User: What surface of the mollusc Protein C10 does this nanobody cover?

Target: MAAPLQHFSLQDCKNALSDVLDALKEGENFQRLEEAKISAGNDMLRTMQIVFPVATNIQMTVIERYGFPPDGEGIIRFTQAVKMYEKQDEEIQQLNHALKTLLIPSVTVVPSGPEQHNGS

Starting nanobody: QVQLQESGGGLVQAGGSLRLSCAASGTGFIANPMGWYRQAPGKQREWVAGIAITDIAGYADFVKGRFTISRDNAKNTVFLQMNSLKPEDTAVYYCNRIDPSIPEDDLPWGKGTQVTVSS

A model of the two together, with the target as the first chain:
């Protein structure tokens, strides 16, 4: 049985998501992520192939500070905690949405479109 | 080493729904993003949707919000909920990992599951 998440509070989840977002936007991490995005272009499959592994590796280093193993198991456990808290907290919903938006290429038609919902 | 088995296909009328499942058997955990692909007769296989280990999902443009991919990492299973089905969705649907280090044709493709949408 996997260890319970008893020591990862709702506030910890907010802090961790914020730290992940900050890490993705800073220094060498930002440069690597931007290079990956340029390589993937506006192609979602290539984004899954190229951008997501870069982002996941960065995320692993951040969540380790919150007690998650810096590997696939840790990311799964962290993701499960985020999904749990997201159901009951609007700020976590917004933070998780920002993370997803940062990684997914934009396909928005800019010149004439009205504003659209970006979440879901 | 990892074997993939698709299920859940069938015959439905246009506008109907189907839920596909992709079970991974064998040893090891699949940390790669997982994807659904489809191939209609006489066409090349095309990517439909993908989902990362972090649960972030992405879709081909033609999906237009009709399909939802999800994964159950404890069961090594990936799902594709298909709603508002159209005749052009008729195809054999396959799942596989998304791994750029391996040519797509060399991935361990399963038998797929047939989806047939009648008008």
């Amino acid at each position: 049985m996997a260890a319970p998440l008893q020591h990862f509070s709702l506030q910890d989840c907010k802090n961790a998501l914020s730290d992940v977002l900050d890490a993705l936007k800073e220094g060498e991490n930002f440069q690597r992520l931007e290079e990956a995005k340029i390589s993937a272009g506006n192609d979602m499959l290539r984004t899954m192939q190229i951008v997501f592994p870069v982002a996941t590796n960065i995320q692993m280093t951040v969540i380790e500070r919150y007690g998650f193993p810096p590997d696939g198991e840790g990311i799964i456990r962290f993701t499960q905690a985020v999904k749990m808290y997201e159901k009951q907290d609007e700020e976590i919903q917004q933070l998780n949405h920002a993370l997803k938006t940062l990684l997914i290429p934009s396909v928005t038609v800019v010149p004439s479109g009205p504003e659209q919902h970006n979440g879901s | 080493q990892v074997q993939l088995q698709e299920s859940g296909g069938g015959l439905v009328q246009a506008g109907g729904s189907l839920r596909l499942s992709c079970a991974a058997s064998g040893t090891g955990f699949i940390a790669n993003p997982m994807g659904w692909y489809r191939q209609a007769p006489g066409k090349q296989r095309e990517w439909v949707a993908g989902i990362a280990i972090t649960d972030i999902a992405g879709y081909a443009d033609f999906v237009k919000g009709r399909f939802t991919i999800s994964r159950d990492n404890a069961k090594n299973t990936v799902f594709l909920q298909m709603n508002s089905l159209k005749p052009e969705d008729t195809a054999v649907y396959y799942c596989n990992r998304i791994d750029p280090s391996i040519p797509e044709d060399d991935l361990p493709w399963g038998k797929g599951t047939q989806v047939t949408v009648s008008s």

Reply: A mostly helical, largely hydrophobic face, including Met44, Met48, Phe52, Ile75 and Ile76, with Lys83 and Lys100 nearby. Both chains are numbered sequentially, without antibody numbering. Every structure and change in binding here is computed, not measured.

User: The binder's CDR2 Thr54 rests on target Ile75. Characterise the effect of Thr54 to Ile.

Reply: Predicted binding is about the same. Ile54 only grazes target Thr79, Lys100 and Leu103, so its extra hydrophobic surface probably goes unused. The starting nanobody remains the working design.

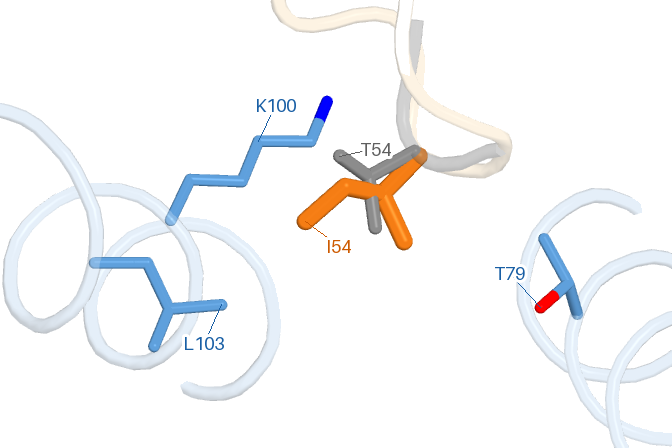
Thr54 to Ile near target Thr79, Lys100 and Leu103, old binder overlaid on the new pose, with the old side chain gray, the new orange and target residues blue. The close-ups each come from a single predicted structure, whose polar contacts are dashed; a bond that most other predictions lack is treated as absent in the text.

User: In CDR2, Ala52 touches target Phe52, while Asp55 meets target Thr79 and forms a salt bridge with Lys83. Do Ala52 to Arg and Asp55 to Ser together improve or worsen binding?

Reply: They worsen it greatly in the prediction, leaving no reliable pose. Arginine may suit this hydrophobic spot poorly, but this variant cannot separate the replacements.

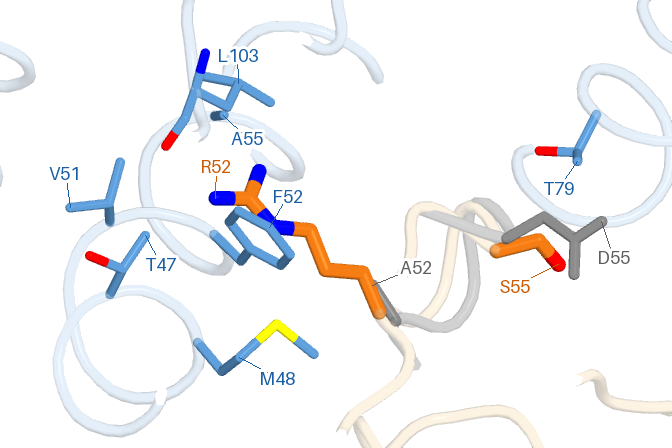
Ala52 to Arg and Asp55 to Ser, overlaid on the earlier pose, with target Met48, Phe52 and Thr79.

User: CDR2's Ile51 brushes target Met48, and Ala57 brushes Met44 and Ile104. Are Ile51 to Trp and Ala57 to Ile likely to make the binder stickier?

Reply: No, it is predicted to be far less sticky, with no dependable placement. Either larger side chain could crowd the loop.

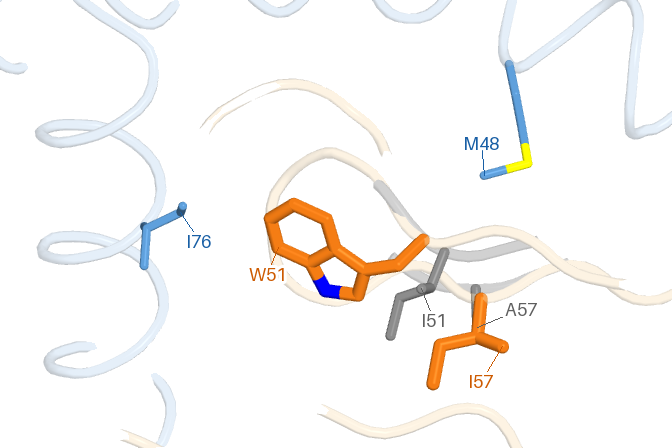
Ile51 to Trp and Ala57 to Ile, with target Met48 and Ile76.

User: Does Asp55 to Ser alone, removing the salt bridge to target Lys83, hurt binding?

Reply: No, modelled binding is essentially unchanged. Serine hydrogen-bonds to Lys83, perhaps compensating. That points to Arg52 as the trouble in the earlier pair.

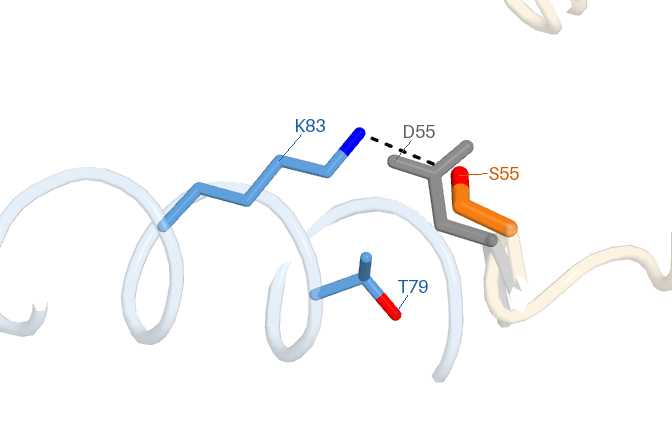
Asp55 to Ser, with target Thr79 and Lys83.

User: Is binding impaired by Ala52 to Val, against target Phe52?

Reply: No, it is predicted to be preserved. Valine keeps that contact and adds target Met48, so a small hydrophobic side chain seems to fit, without clear benefit.

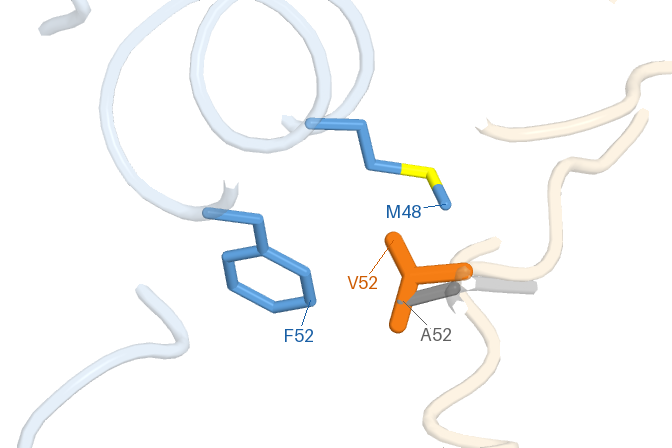
Ala52 to Val, with target Met48 and Phe52.

User: CDR3's Pro100 lies against target Gln49. Characterise the effect of Pro100 to Asn.

Reply: Predicted binding improves, and this becomes the working design. Asn100 still meets Gln49, and binder Phe29 gains contact with target Glu73. A polar neighbour may suit the glutamine, or losing proline may relax the loop.

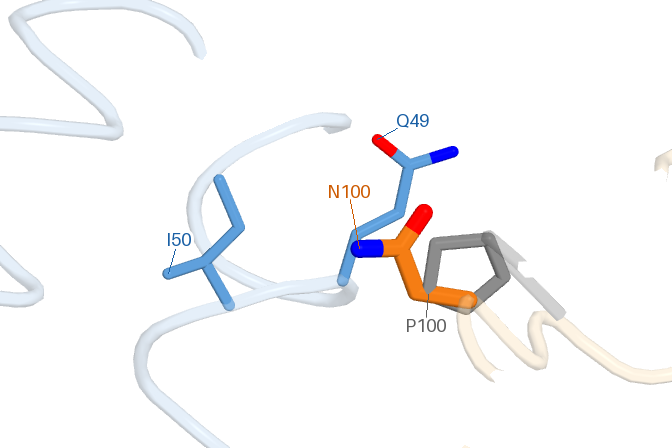
Pro100 to Asn, with target Gln49 and Ile50.

User: CDR3's Ile98 sits against target Leu45, Met48 and Gln49. Does Ile98 to Ser improve or worsen binding?

Reply: Neither; it looks neutral in the model. Serine only skims Leu45 and Gln49, and binder Phe29 and Pro33 lose contacts. Framework Trp47 gains target Met48, possibly offsetting this.

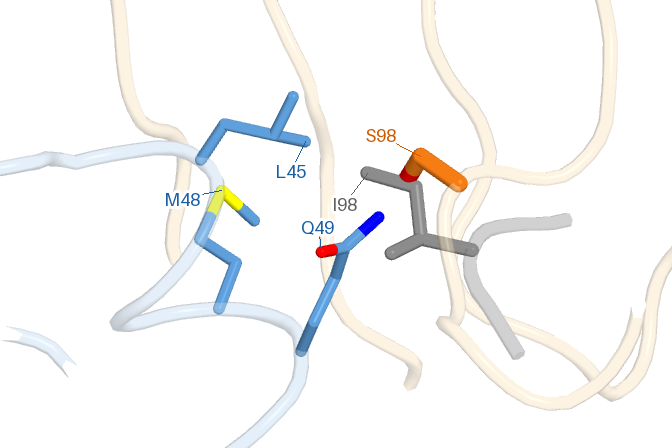
Ile98 to Ser, with target Leu45, Met48 and Gln49.

User: CDR1's Ile30 grazes target Ile76. Is Ile30 to Asn likely to make the binder stickier?

Reply: No, the prediction is about level. Asparagine settles against target Gly72, suggesting this position needn't be hydrophobic.

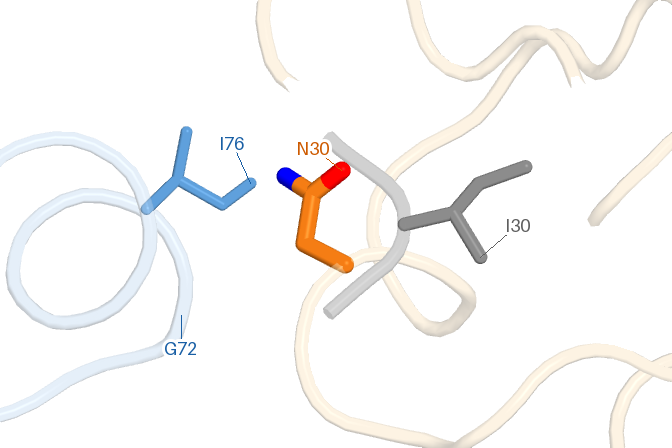
Ile30 to Asn, with target Gly72 and Ile76.

User: In CDR2, Ile53 contacts target Ile75, Ile76 and Thr79, while Gly58 brushes Met44 and Met48. Do Ile53 to Val and Gly58 to His hurt binding?

Reply: Yes, predicted binding falls sharply. Valine loses Thr79, although histidine presses against both methionines and binder Phe29 gains target Gly72. Reduced packing or a polar ring among hydrophobic residues could be responsible; neither replacement is isolated.

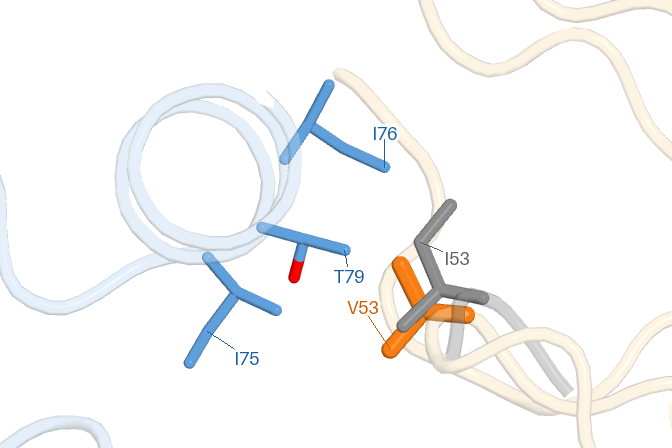
Ile53 to Val, with target Ile75, Ile76 and Thr79.

User: Is binding impaired by Ile53 to Lys, at that same patch?

Reply: Yes, severely, by the prediction. Lysine keeps only slight contact with target Ile76, the pose shifts, and binder Phe29 loses target Glu73 and Ile76. The patch probably needs hydrophobic packing that a charged side chain cannot supply.

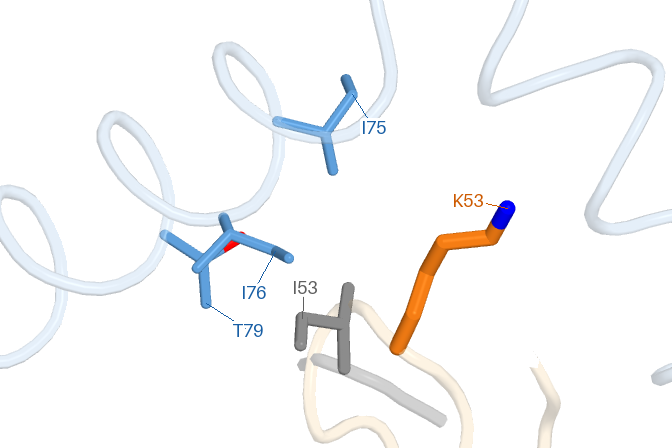
Ile53 to Lys, with target Ile75, Ile76 and Thr79.

User: CDR2's Tyr59 has no lasting target contact. Characterise the effect of Tyr59 to Leu.

Reply: Computed binding is essentially unaltered. Leucine makes no consistent contact either, which likely explains it.

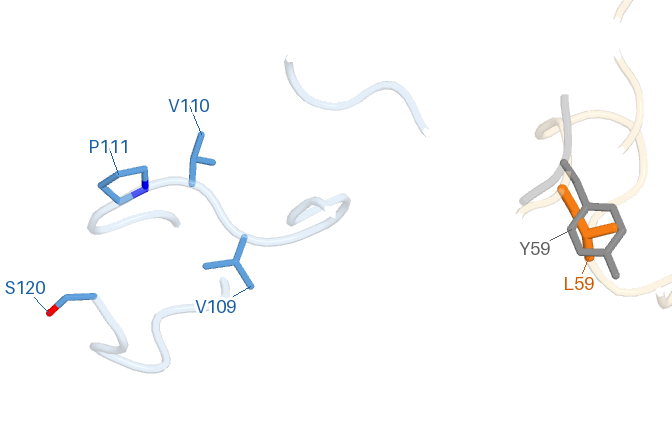
Tyr59 to Leu, with target Val109, Val110 and Pro111.

User: CDR2's Gly50 lightly touches target Met48. Does Gly50 to Asp improve or worsen binding?

Reply: It worsens predicted binding greatly, and no trustworthy pose emerges. Burying a carboxylate beside methionine is probably costly.

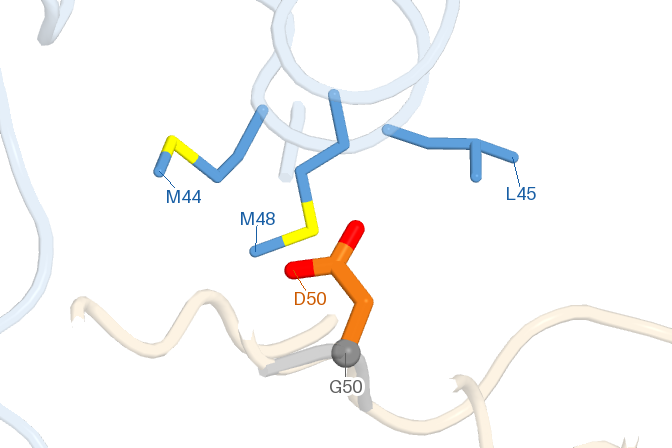
Gly50 to Asp, overlaid on the earlier pose, with target Met44, Leu45 and Met48.

User: Is Gly50 to Arg, beside that methionine, likely to make the binder stickier?

Reply: No, the model makes it far less sticky, again without a settled pose. Neither charge seems welcome, and arginine is also bulky.

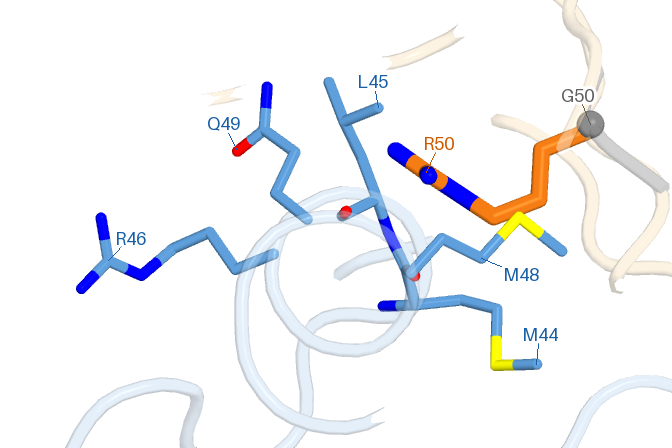
Gly50 to Arg, overlaid on the earlier pose, with target Leu45, Met48 and Gln49.

User: Does the uncharged replacement Gly50 to Tyr hurt binding?

Reply: Yes, predicted binding suffers badly and the placement is uncertain. Limited room would explain all three results here.

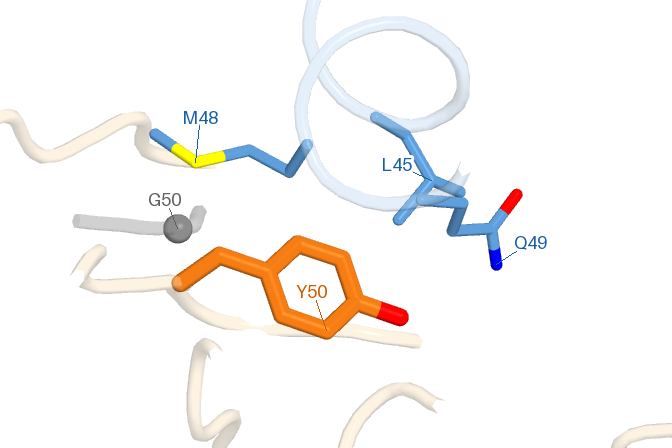
Gly50 to Tyr, with target Leu45, Met48 and Gln49.

User: Is binding impaired by Gly58 to Leu, where glycine just reaches target Met44 and Met48?

Reply: Not at all; it is predicted to be enhanced, and Leu58 joins Asn100 in the working design. Leucine nestles among target Met44, Thr47, Met48, Phe52 and Ile104, apparently filling a hydrophobic hollow that glycine leaves empty.

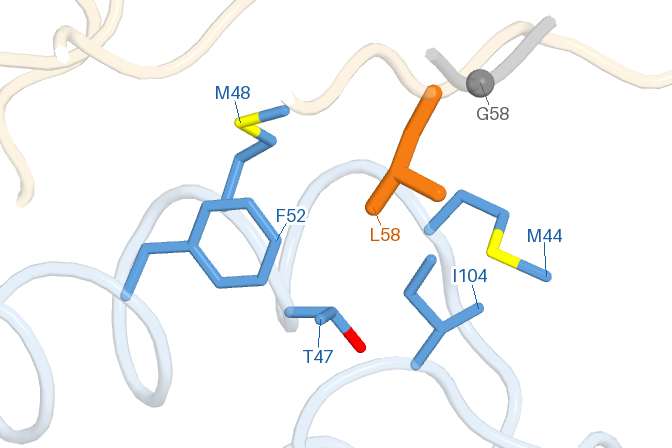
Gly58 to Leu, with target Met44, Thr47, Met48, Phe52 and Ile104.

User: Characterise the effect of Gly50 to Ser, next to target Met48.

Reply: Modelled binding holds steady. Serine makes fuller contact with Met48, and is presumably small and neutral enough to fit.

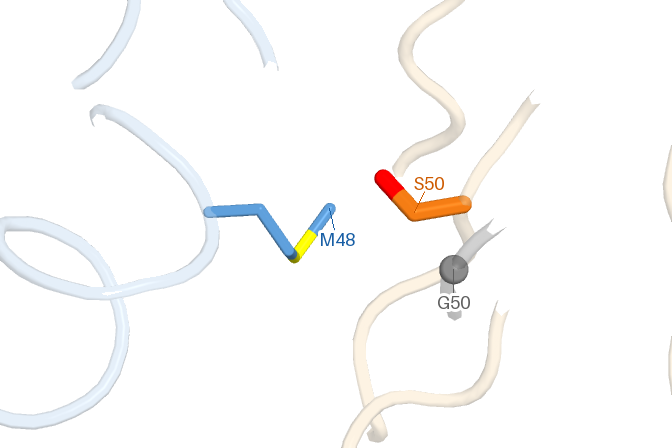
Gly50 to Ser, with target Met48.

User: CDR1's Pro33 rests on target Met48, and CDR3's Asn100 on Gln49. Do Pro33 to Phe and Asn100 to Glu improve or worsen binding?

Reply: They improve it in the prediction, and both enter the working design. Phe33 spans target Met48, Phe52 and Pro53, Glu100 keeps Gln49, and binder Ile56 loses target Ile104. Broader aromatic packing is a plausible cause, but the credit cannot be divided.

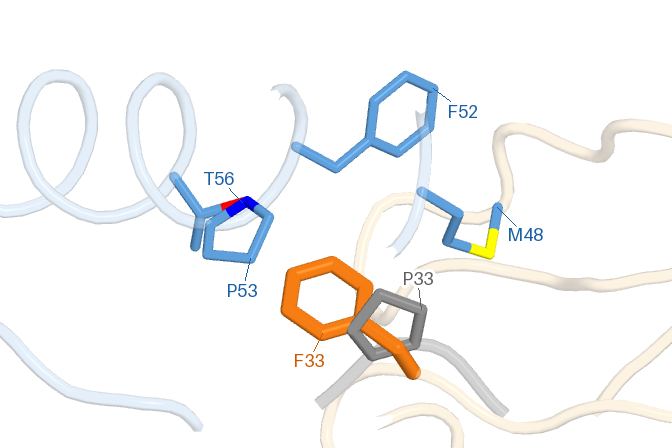
Pro33 to Phe, with target Met48, Phe52, Pro53 and Thr56.

User: Is Ile51 to Phe, where isoleucine brushes target Met48, likely to make the binder stickier?

Reply: No, it is expected to be far less sticky, with no reliable pose. A ring may distort CDR2, which would also fit the earlier variant containing Trp51.

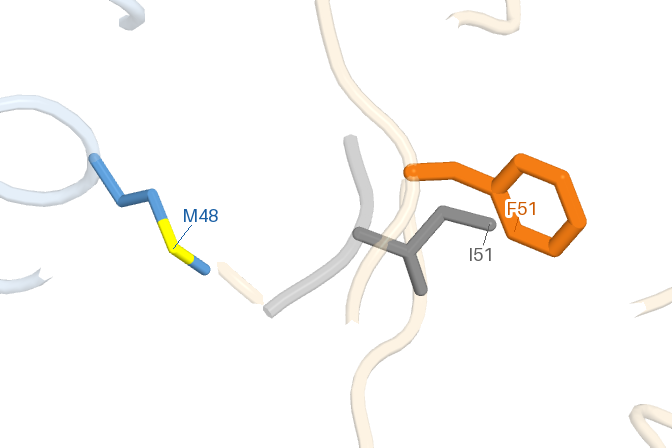
Ile51 to Phe, with target Met48.

User: Does Ile51 to Val hurt binding?

Reply: No, predicted binding is essentially unchanged. Valine keeps the same light touch on target Met48 and probably preserves the loop's shape.

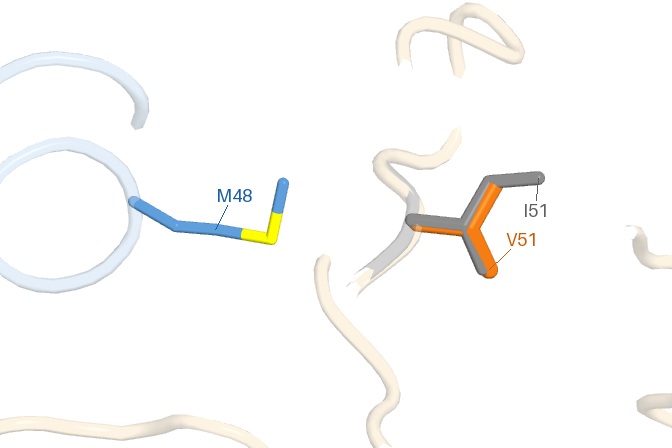
Ile51 to Val, with target Met48.

User: Which design comes out best overall?

Reply: The one carrying Pro33 to Phe, Gly58 to Leu and Pro100 to Glu. Its predicted binding is far better than the starting nanobody's, with a confidently modelled interface.

Final nanobody: QVQLQESGGGLVQAGGSLRLSCAASGTGFIANFMGWYRQAPGKQREWVAGIAITDIALYADFVKGRFTISRDNAKNTVFLQMNSLKPEDTAVYYCNRIDESIPEDDLPWGKGTQVTVSS

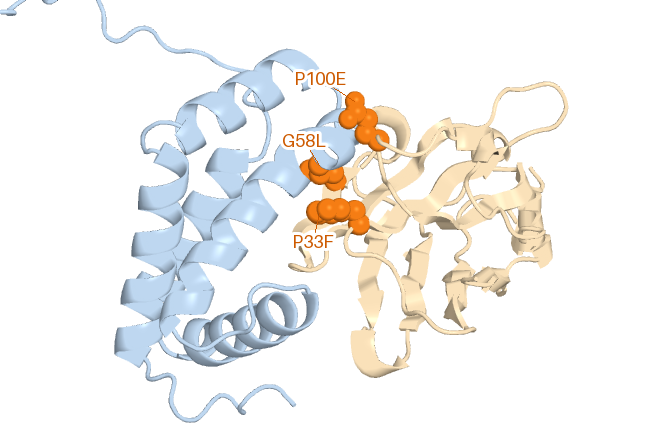
The final complex, target pale blue and binder pale orange, with side chains that differ from the start as orange spheres.

User: What does this target want from a binder?

Reply: The predictions favor hydrophobic coverage around target Met48 and Phe52, with leucine at binder position 58 and, less certainly, phenylalanine at 33. Binder Trp47 and Ile56 flank this area, while Ile53 holds the patch at target Ile75 and Ile76. Polar side chains suit binder position 100, beside target Gln49, and 55, beside Lys83, where a salt bridge appears optional.

They also favor restraint in the binder's CDR2: glycine or serine at 50, isoleucine or valine at 51, and alanine or valine at 52. Avoid bulk or charge at 50, aromatic rings at 51, lysine at 53 and probably arginine at 52.